Designing a nanobody against a Fic family protein

The target is a Fic family protein from Prosthecobacter sp., and the sequence used here may be just one domain of it.

Target sequence: MAATDQVGDQVSDQVKALLKCLAKQPLTALACMKKLGLAHRPTFRKNYLQPALDAGLIERTLPDKPNSSLQKYRHSAKP

Starting nanobody: EVQLQESGGGLVQAGGSLRLSCAASGSLSSIFLMGWYRQAPGKQREVVAVILDDGSTAYVDSVKGRFTISRDNAKNTVYLQMNSLKPEDTAVYYCNVQPKRNLALEEWGKGTLVTVSS

This is the structural model for those sequences.
């Protein structure tokens, strides 16, 4: 079943750090940035958040409200 | 296809201990993350503990200091040692694995029930 032809690892140390941070509790983007020591939002989005979302490793708690200030992220946990 | 088999659940009194095991088999590349998740009745499934391929771990705050996750990389097996169990730990416990190669895998086992009586 699994695809066999992807080159190299798809998960960076940045994504791994985000996953550990979100294991403790769901967090907003701002809270993640504070815990990771990041001040530059585009860097967080490009190198941490979007790759983790694209890989299906994390999910939004409010998927129907993508721009909500209440949006948090958590590990994907589909039953 | 990946298959996950959880085991080790049961009925235990508060303050007791259980050890959960999860073996991953099938067509897996190297695994970068293994984790335990739980779902209590009427609640969403939540992450409990994760362990990465570099050996680092993280835990949900409510179990920190009581639960220990570990893995055997050669067997693709993850364990959860659960000490000082509380009634609120009652849930079905599931494992999940994430391989290093990026496939959208939705592989979960059937889970193993942990019941902690007061």
């Amino acid at each position: 079943m699994a695809a066999t032809d992807q080159v190299g690892d798809q998960v960076s140390d940045q994504v791994k750090a985000l996953l550990k941070c979100l294991a403790k509790q769901p967090l907003t983007a701002l809270a993640c940035m504070k815990k990771l020591g990041l001040a530059h939002r585009p860097t967080f989005r490009k190198n941490y958040l979007q790759p983790a979302l694209d890989a299906g490793l994390i999910e939004r708690t409010l998927p129907d409200k993508p721009n909500s200030s209440l949006q948090k992220y958590r590990h994907s946990a589909k039953p | 296809e990946v298959q996950l088999q959880e085991s080790g659940g049961g009925l235990v009194q508060a303050g007791g201990s259980l050890r959960l095991s999860c073996a991953a088999s099938g067509s897996l590349s190297s695994i970068f993350l293994m984790g335990w998740y739980r779902q209590a009745p009427g609640k969403q499934r939540e992450v409990v503990a994760v362990i990465l391929d570099d050996g680092s771990t993280a835990y949900v705050d409510s179990v920190k200091g009581r639960f220990t996750i570990s893995r055997d990389n050669a067997k693709n097996t993850v364990y959860l040692q659960m000490n000082s169990l509380k009634p609120e730990d009652t849930a079905v416990y599931y494992c999940n694995v994430q391989p290093k190669r990026n496939l959208a895998l939705e592989e979960w086992g059937k889970g193993t029930l942990v019941t902690v009586s007061s």

Numbering runs sequentially along each chain and follows no antibody scheme. All structures and binding effects here are predictions from modelled interfaces, not measurements.

The site includes a helical face bearing Lys16, Leu19, Lys20, Ala23 and Lys24, the strand residues Arg74 and His75, and loop residues such as Val11, Gly56, Leu57 and Ser76 through Pro79. The starting nanobody meets it with its three binding loops, CDR1 to CDR3, and with its framework. Each round makes replacements in the template, the best design so far, and is judged against it.

Round 1 makes Leu52Tyr in CDR2, where the leucine lies against the target's Lys16 and Lys20. Predicted binding is reduced. The variant has no reliable pose, so its contacts are unknown. Lysine's long hydrocarbon stem is a good partner for leucine, and a rigid aromatic ring may fit there less well.

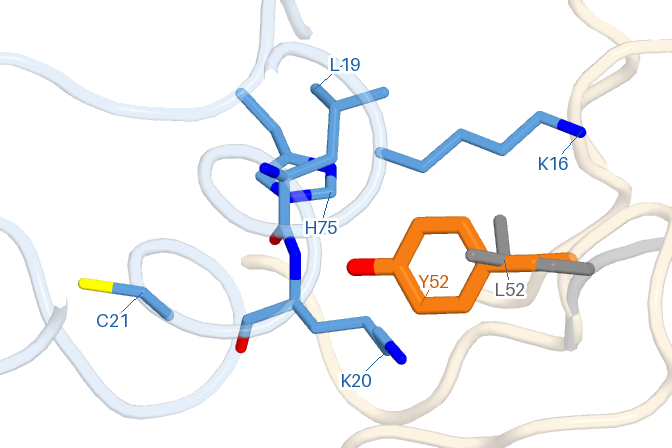
Leu52Tyr, overlaid on the template's pose near target Lys16, Leu19, Lys20 and His75, with the old side chain gray, the new one orange and target residues blue. Each close-up shows one of several predicted models, with close polar atoms joined by dashes; the text counts only contacts that most of the models share.

Round 2 tries Asp53Glu, at a CDR2 aspartate that forms a salt bridge with the target's Lys16. Predicted binding is sharply reduced, and no dependable pose emerges. The charge is preserved, so the extra methylene probably misplaces the carboxylate or disturbs the loop.

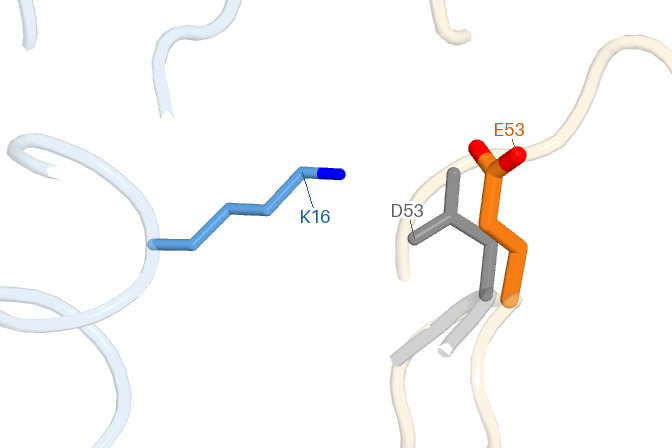
Asp53Glu overlaid on the template's pose, with target Lys16.

Round 3 combines Asp53Glu/Glu107Trp, changing the same bridging aspartate and a CDR3 glutamate with no steady target contact. Again predicted binding is greatly reduced and the pose is uncertain. Asp53Glu does this by itself, so we learn only that the tryptophan does not rescue it.

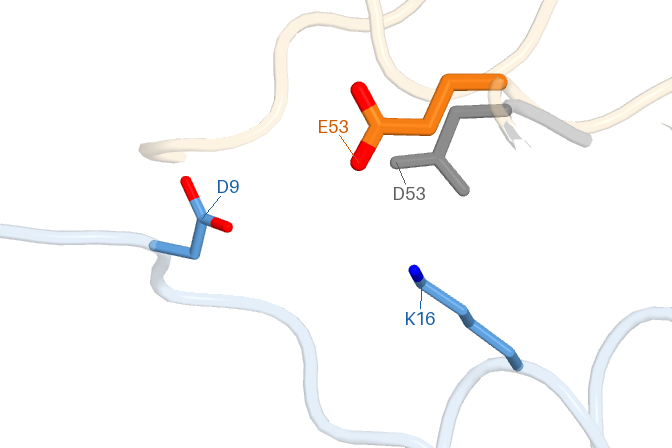
Asp53Glu from the paired replacement, overlaid on the template's pose, with target Asp9 and Lys16.

In round 4, Tyr59Leu replaces a CDR2 tyrosine that only grazes the target's Ala23 and Lys24. Predicted binding is improved, and this design becomes the template. Leucine grazes the same two residues. Elsewhere, binder Tyr37 gains contact with target Ala77, while binder Gln98 loosens from Leu57. The local contacts do not explain the gain, though a smaller side chain may let the nanobody settle differently.

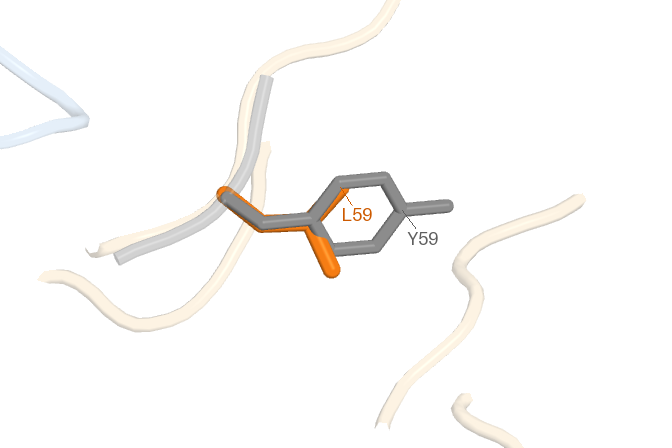
Tyr59Leu, with no target residue near enough to draw.

Round 5 tests Phe32Ser in CDR1. The phenylalanine nestles among the target's Val11, Lys16, Leu19 and Leu57. The replacement leaves predicted binding much reduced, with no convincing pose. A small polar serine presumably cannot cover this largely hydrophobic patch.

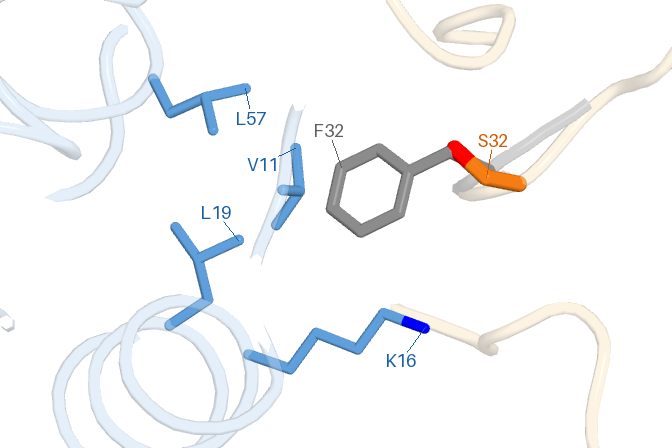
Phe32Ser overlaid on the template's pose, with target Val11, Lys16, Leu19 and Leu57.

Round 6 brings Ala58Val, at a CDR2 alanine resting on the target's Lys20. Predicted binding is strongly reduced, and the complex cannot be placed reliably. Alanine permits a close approach to the helix, which two more methyl groups may obstruct.

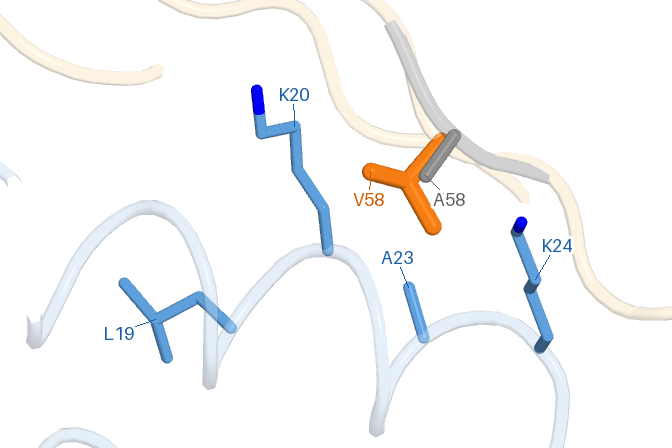
Ala58Val overlaid on the template's pose, with target Leu19, Lys20, Ala23 and Lys24.

Next door, round 7 makes Thr57Glu, where the binder's threonine only brushes target Lys20. The result is greatly reduced predicted binding and no trustworthy pose. So light a contact does not explain the loss, but evidently an acid placed near a lysine is no guarantee of a useful salt bridge.

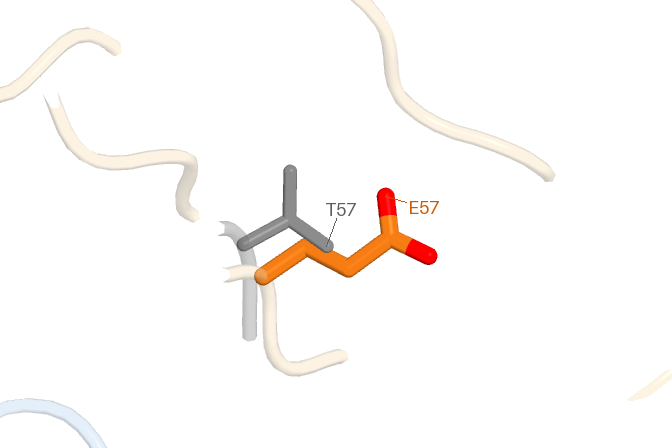
Thr57Glu, with no target residue within drawing range.

Round 8 tries Leu33Ile in CDR1, at a leucine in faint contact with the target's Leu19. Predicted binding is severely reduced, and the pose is unresolved. The two side chains are isomers, but isoleucine branches right beside the backbone, which may disturb the loop that carries Phe32.

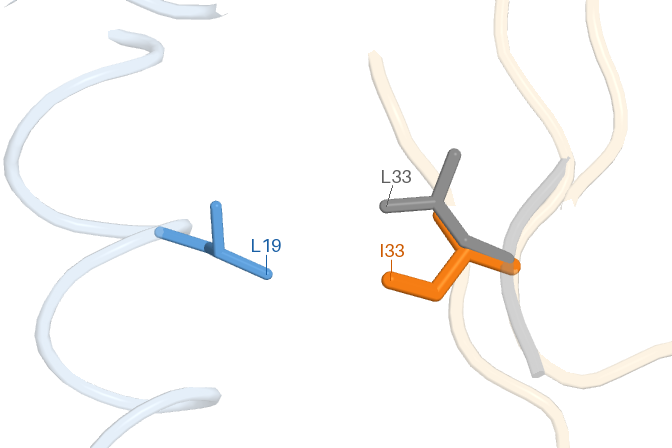
Leu33Ile overlaid on the template's pose, with target Leu19.

Round 9 pairs Leu52Val/Asp53Lys. In the current template both old residues engage target Lys16, the leucine by packing and the aspartate through its salt bridge. Predicted binding is reduced by a wide margin, without a reliable pose. A positive charge facing Lys16 is a plausible cause, but the shorter valine may also contribute, and the two effects cannot be separated.

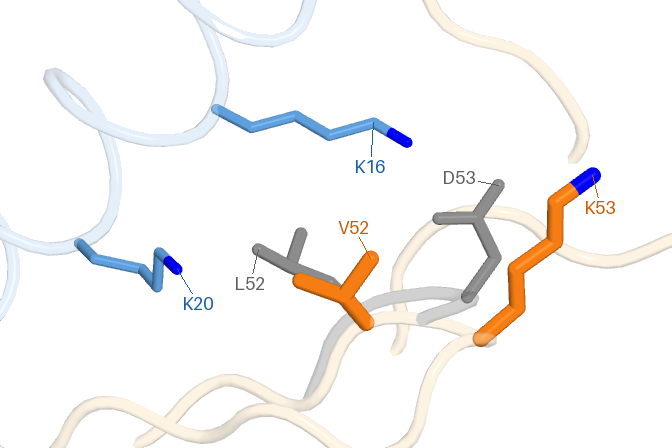
Leu52Val/Asp53Lys overlaid on the template's pose, with target Lys16 and Lys20.

Round 10 makes Phe32Trp, at the ring that contacts target Val11, Lys16, Leu19 and Leu57. Here too predicted binding is heavily reduced and no pose is secure. Since both serine and tryptophan fare badly, the patch seems to need a hydrophobic group of about phenylalanine's size and shape.

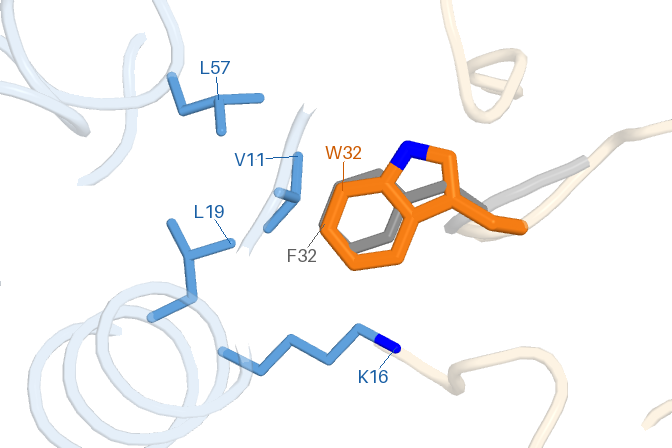
Phe32Trp overlaid on the template's pose, with target Val11, Lys16, Leu19 and Leu57.

In round 11, Leu52Ile alters the leucine lying against target Lys16. Predicted binding is steeply reduced, and the pose is again in doubt. Taken with the tyrosine result, this suggests that leucine's particular shape matters more than hydrophobicity alone.

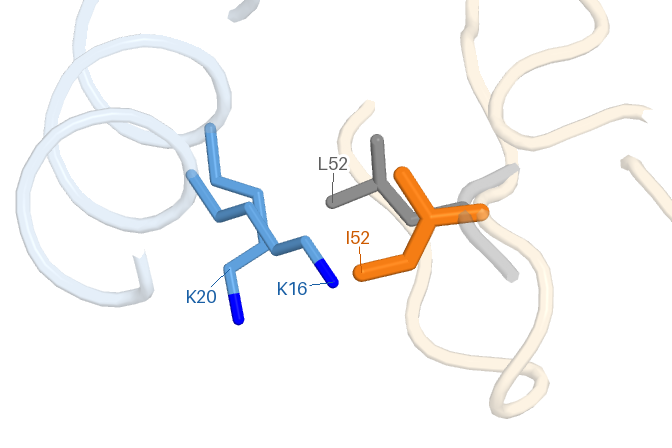
Leu52Ile overlaid on the template's pose, with target Lys16 and Lys20.

Round 12 tests Leu33Trp, where the leucine lightly touches target Leu19. Predicted binding is much reduced, with no credible pose. The indole may be too bulky, yet the smaller isoleucine also fares badly, so shape is the likelier common constraint.

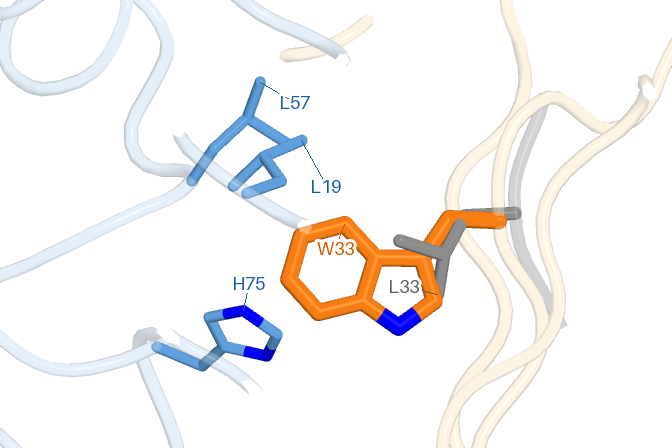
Leu33Trp with target Leu19, Leu57 and His75.

Round 13 introduces Val50Thr in CDR2, at a valine that skims the target's Ala23 and His75. A large reduction in predicted binding follows, and the pose is uncertain. Threonine has nearly the same shape but swaps a methyl for a hydroxyl, which may be costly to bury without a hydrogen-bond partner.

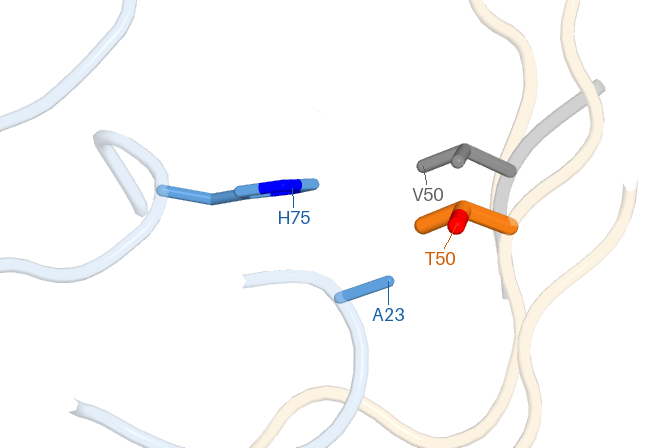
Val50Thr with target Ala23 and His75.

Round 14 makes Leu59Trp, replacing the leucine that grazes target Ala23 and Lys24. Predicted binding is sharply reduced, and no dependable pose is found. Leucine outperforms both tyrosine and tryptophan here, suggesting that this position prefers a modest aliphatic group to a ring.

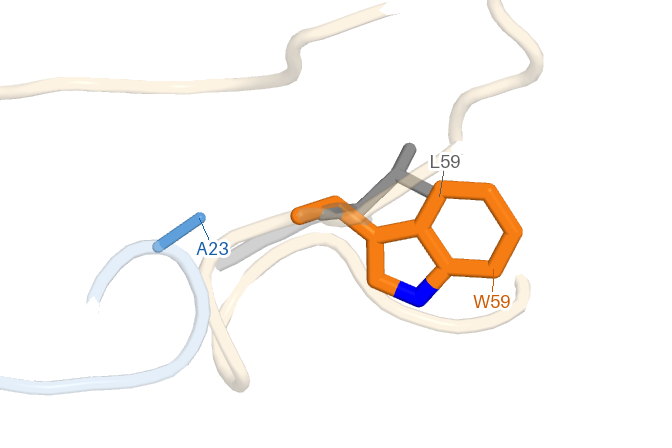
Leu59Trp overlaid on the template's pose, with target Ala23.

Round 15 tries Gln98Arg in CDR3, where the glutamine makes only slight contact with target Leu57. This time predicted binding is improved, and the variant is carried forward as the template. Arginine lies against Leu57 and hydrogen-bonds to the backbone of Gly56. Elsewhere, binder Val50 packs against His75, Asp54 forms a salt bridge with Lys16, and Trp108 hydrogen-bonds to the backbone of Lys78. Arginine probably suits this loop because it offers both a long stem for the leucine and a hydrogen-bond donor for the backbone.

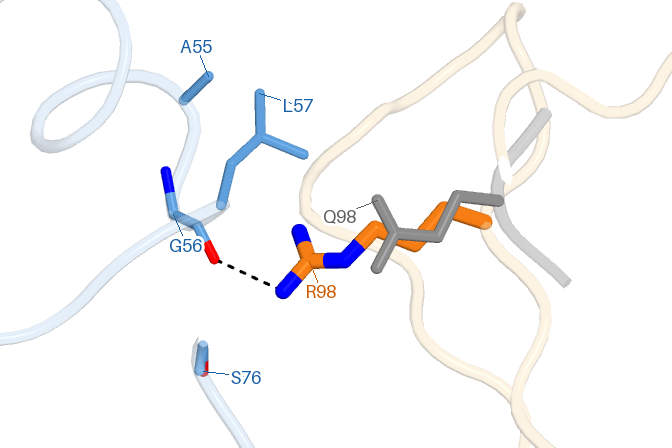
Gln98Arg with target Ala55, Gly56, Leu57 and Ser76.

Round 16 combines Met34Pro/Glu106Asn. The CDR1 methionine has no steady target contact, and the CDR3 glutamate just reaches the target's Ser76 and Lys78. Predicted binding is improved, so both replacements enter the template. Proline likewise makes no steady contact, while asparagine hydrogen-bonds to the backbone of Lys78. Binder Leu33 now packs against Leu19, although Phe32 loses its contact with Lys16, Asp54 its salt bridge, and Ser56 its packing on Lys20. The new hydrogen bond may help, and proline may stiffen CDR1, but neither replacement is tested alone.

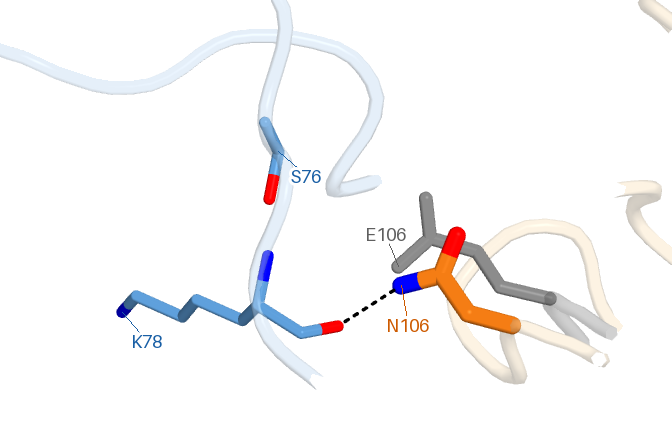
Glu106Asn with target Ser76 and Lys78.

Round 17 makes Arg101Thr/Leu103Arg in CDR3. Arg101 has no steady target contact, whereas Leu103 rests on target Leu57. Predicted binding is reduced, and the template stays as it is. Thr101 makes no steady contact either, and Arg103 hydrogen-bonds to the backbone of Asp9 instead of packing on Leu57. Binder Leu52 gains contact with Leu19, but Phe32 and Leu33 both lose it. The lost hydrophobic packing may outweigh the new bond, though the blame cannot be assigned to either replacement.

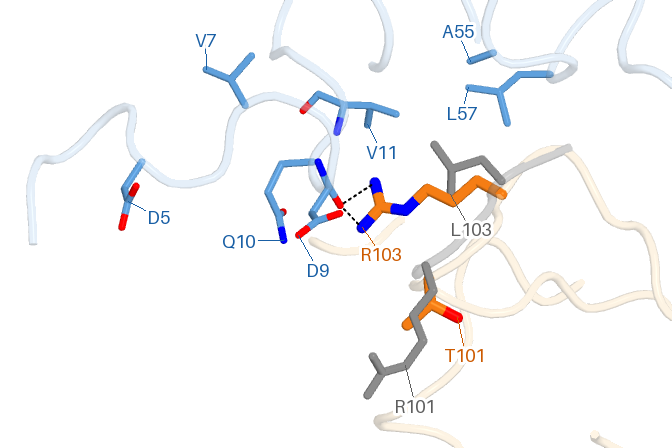
Arg101Thr/Leu103Arg with target residues including Asp9, Val11, Ala55 and Leu57.

The best design overall is the template from round 16, carrying Met34Pro/Tyr59Leu/Gln98Arg/Glu106Asn. Its predicted binding is greatly improved over the start, and its interface is modelled with confidence.

Final nanobody: EVQLQESGGGLVQAGGSLRLSCAASGSLSSIFLPGWYRQAPGKQREVVAVILDDGSTALVDSVKGRFTISRDNAKNTVYLQMNSLKPEDTAVYYCNVRPKRNLALNEWGKGTLVTVSS

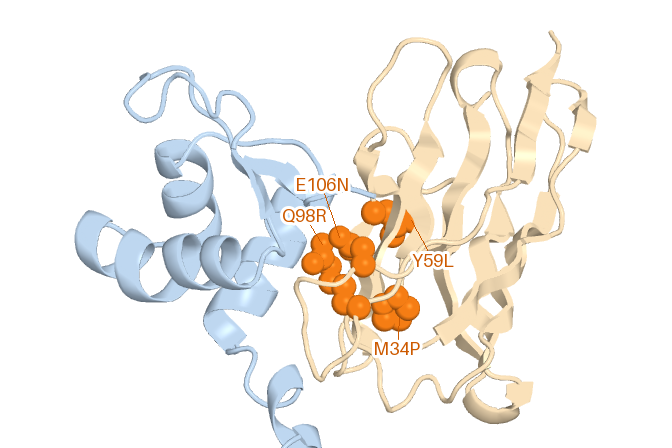
The final complex, with the target pale blue, the binder pale orange and side chains that differ from the start as orange spheres.

The predictions favor a binder that covers the target's Val11, Leu19 and Leu57 with closely fitted hydrophobic side chains: phenylalanine at 32, leucine at 33 and probably leucine at 103. Along the helix, they favor leucine at 52 against Lys16 and Lys20, a short acid, aspartate, at 53 for Lys16, and a small alanine at 58. Valine at 50, threonine at 57 and leucine at 59 are preferred to the alternatives tried. The target's loops offer backbone hydrogen bonds, at Gly56 to binder Arg98 and at Lys78 to Asn106, the latter favored only as tested together with Pro34. Framework residues Tyr37, Gln44, Arg45, Val47, Asp61 and Trp108 complete the modelled interface but are never varied.

The predictions argue against larger rings at 32, 33, 52 and 59, small polar groups at 32 and 50, and glutamate at 53 or 57. Even conservative replacements in CDR1 and CDR2, such as leucine to isoleucine or alanine to valine, can be costly, so shape deserves as much attention as chemical class.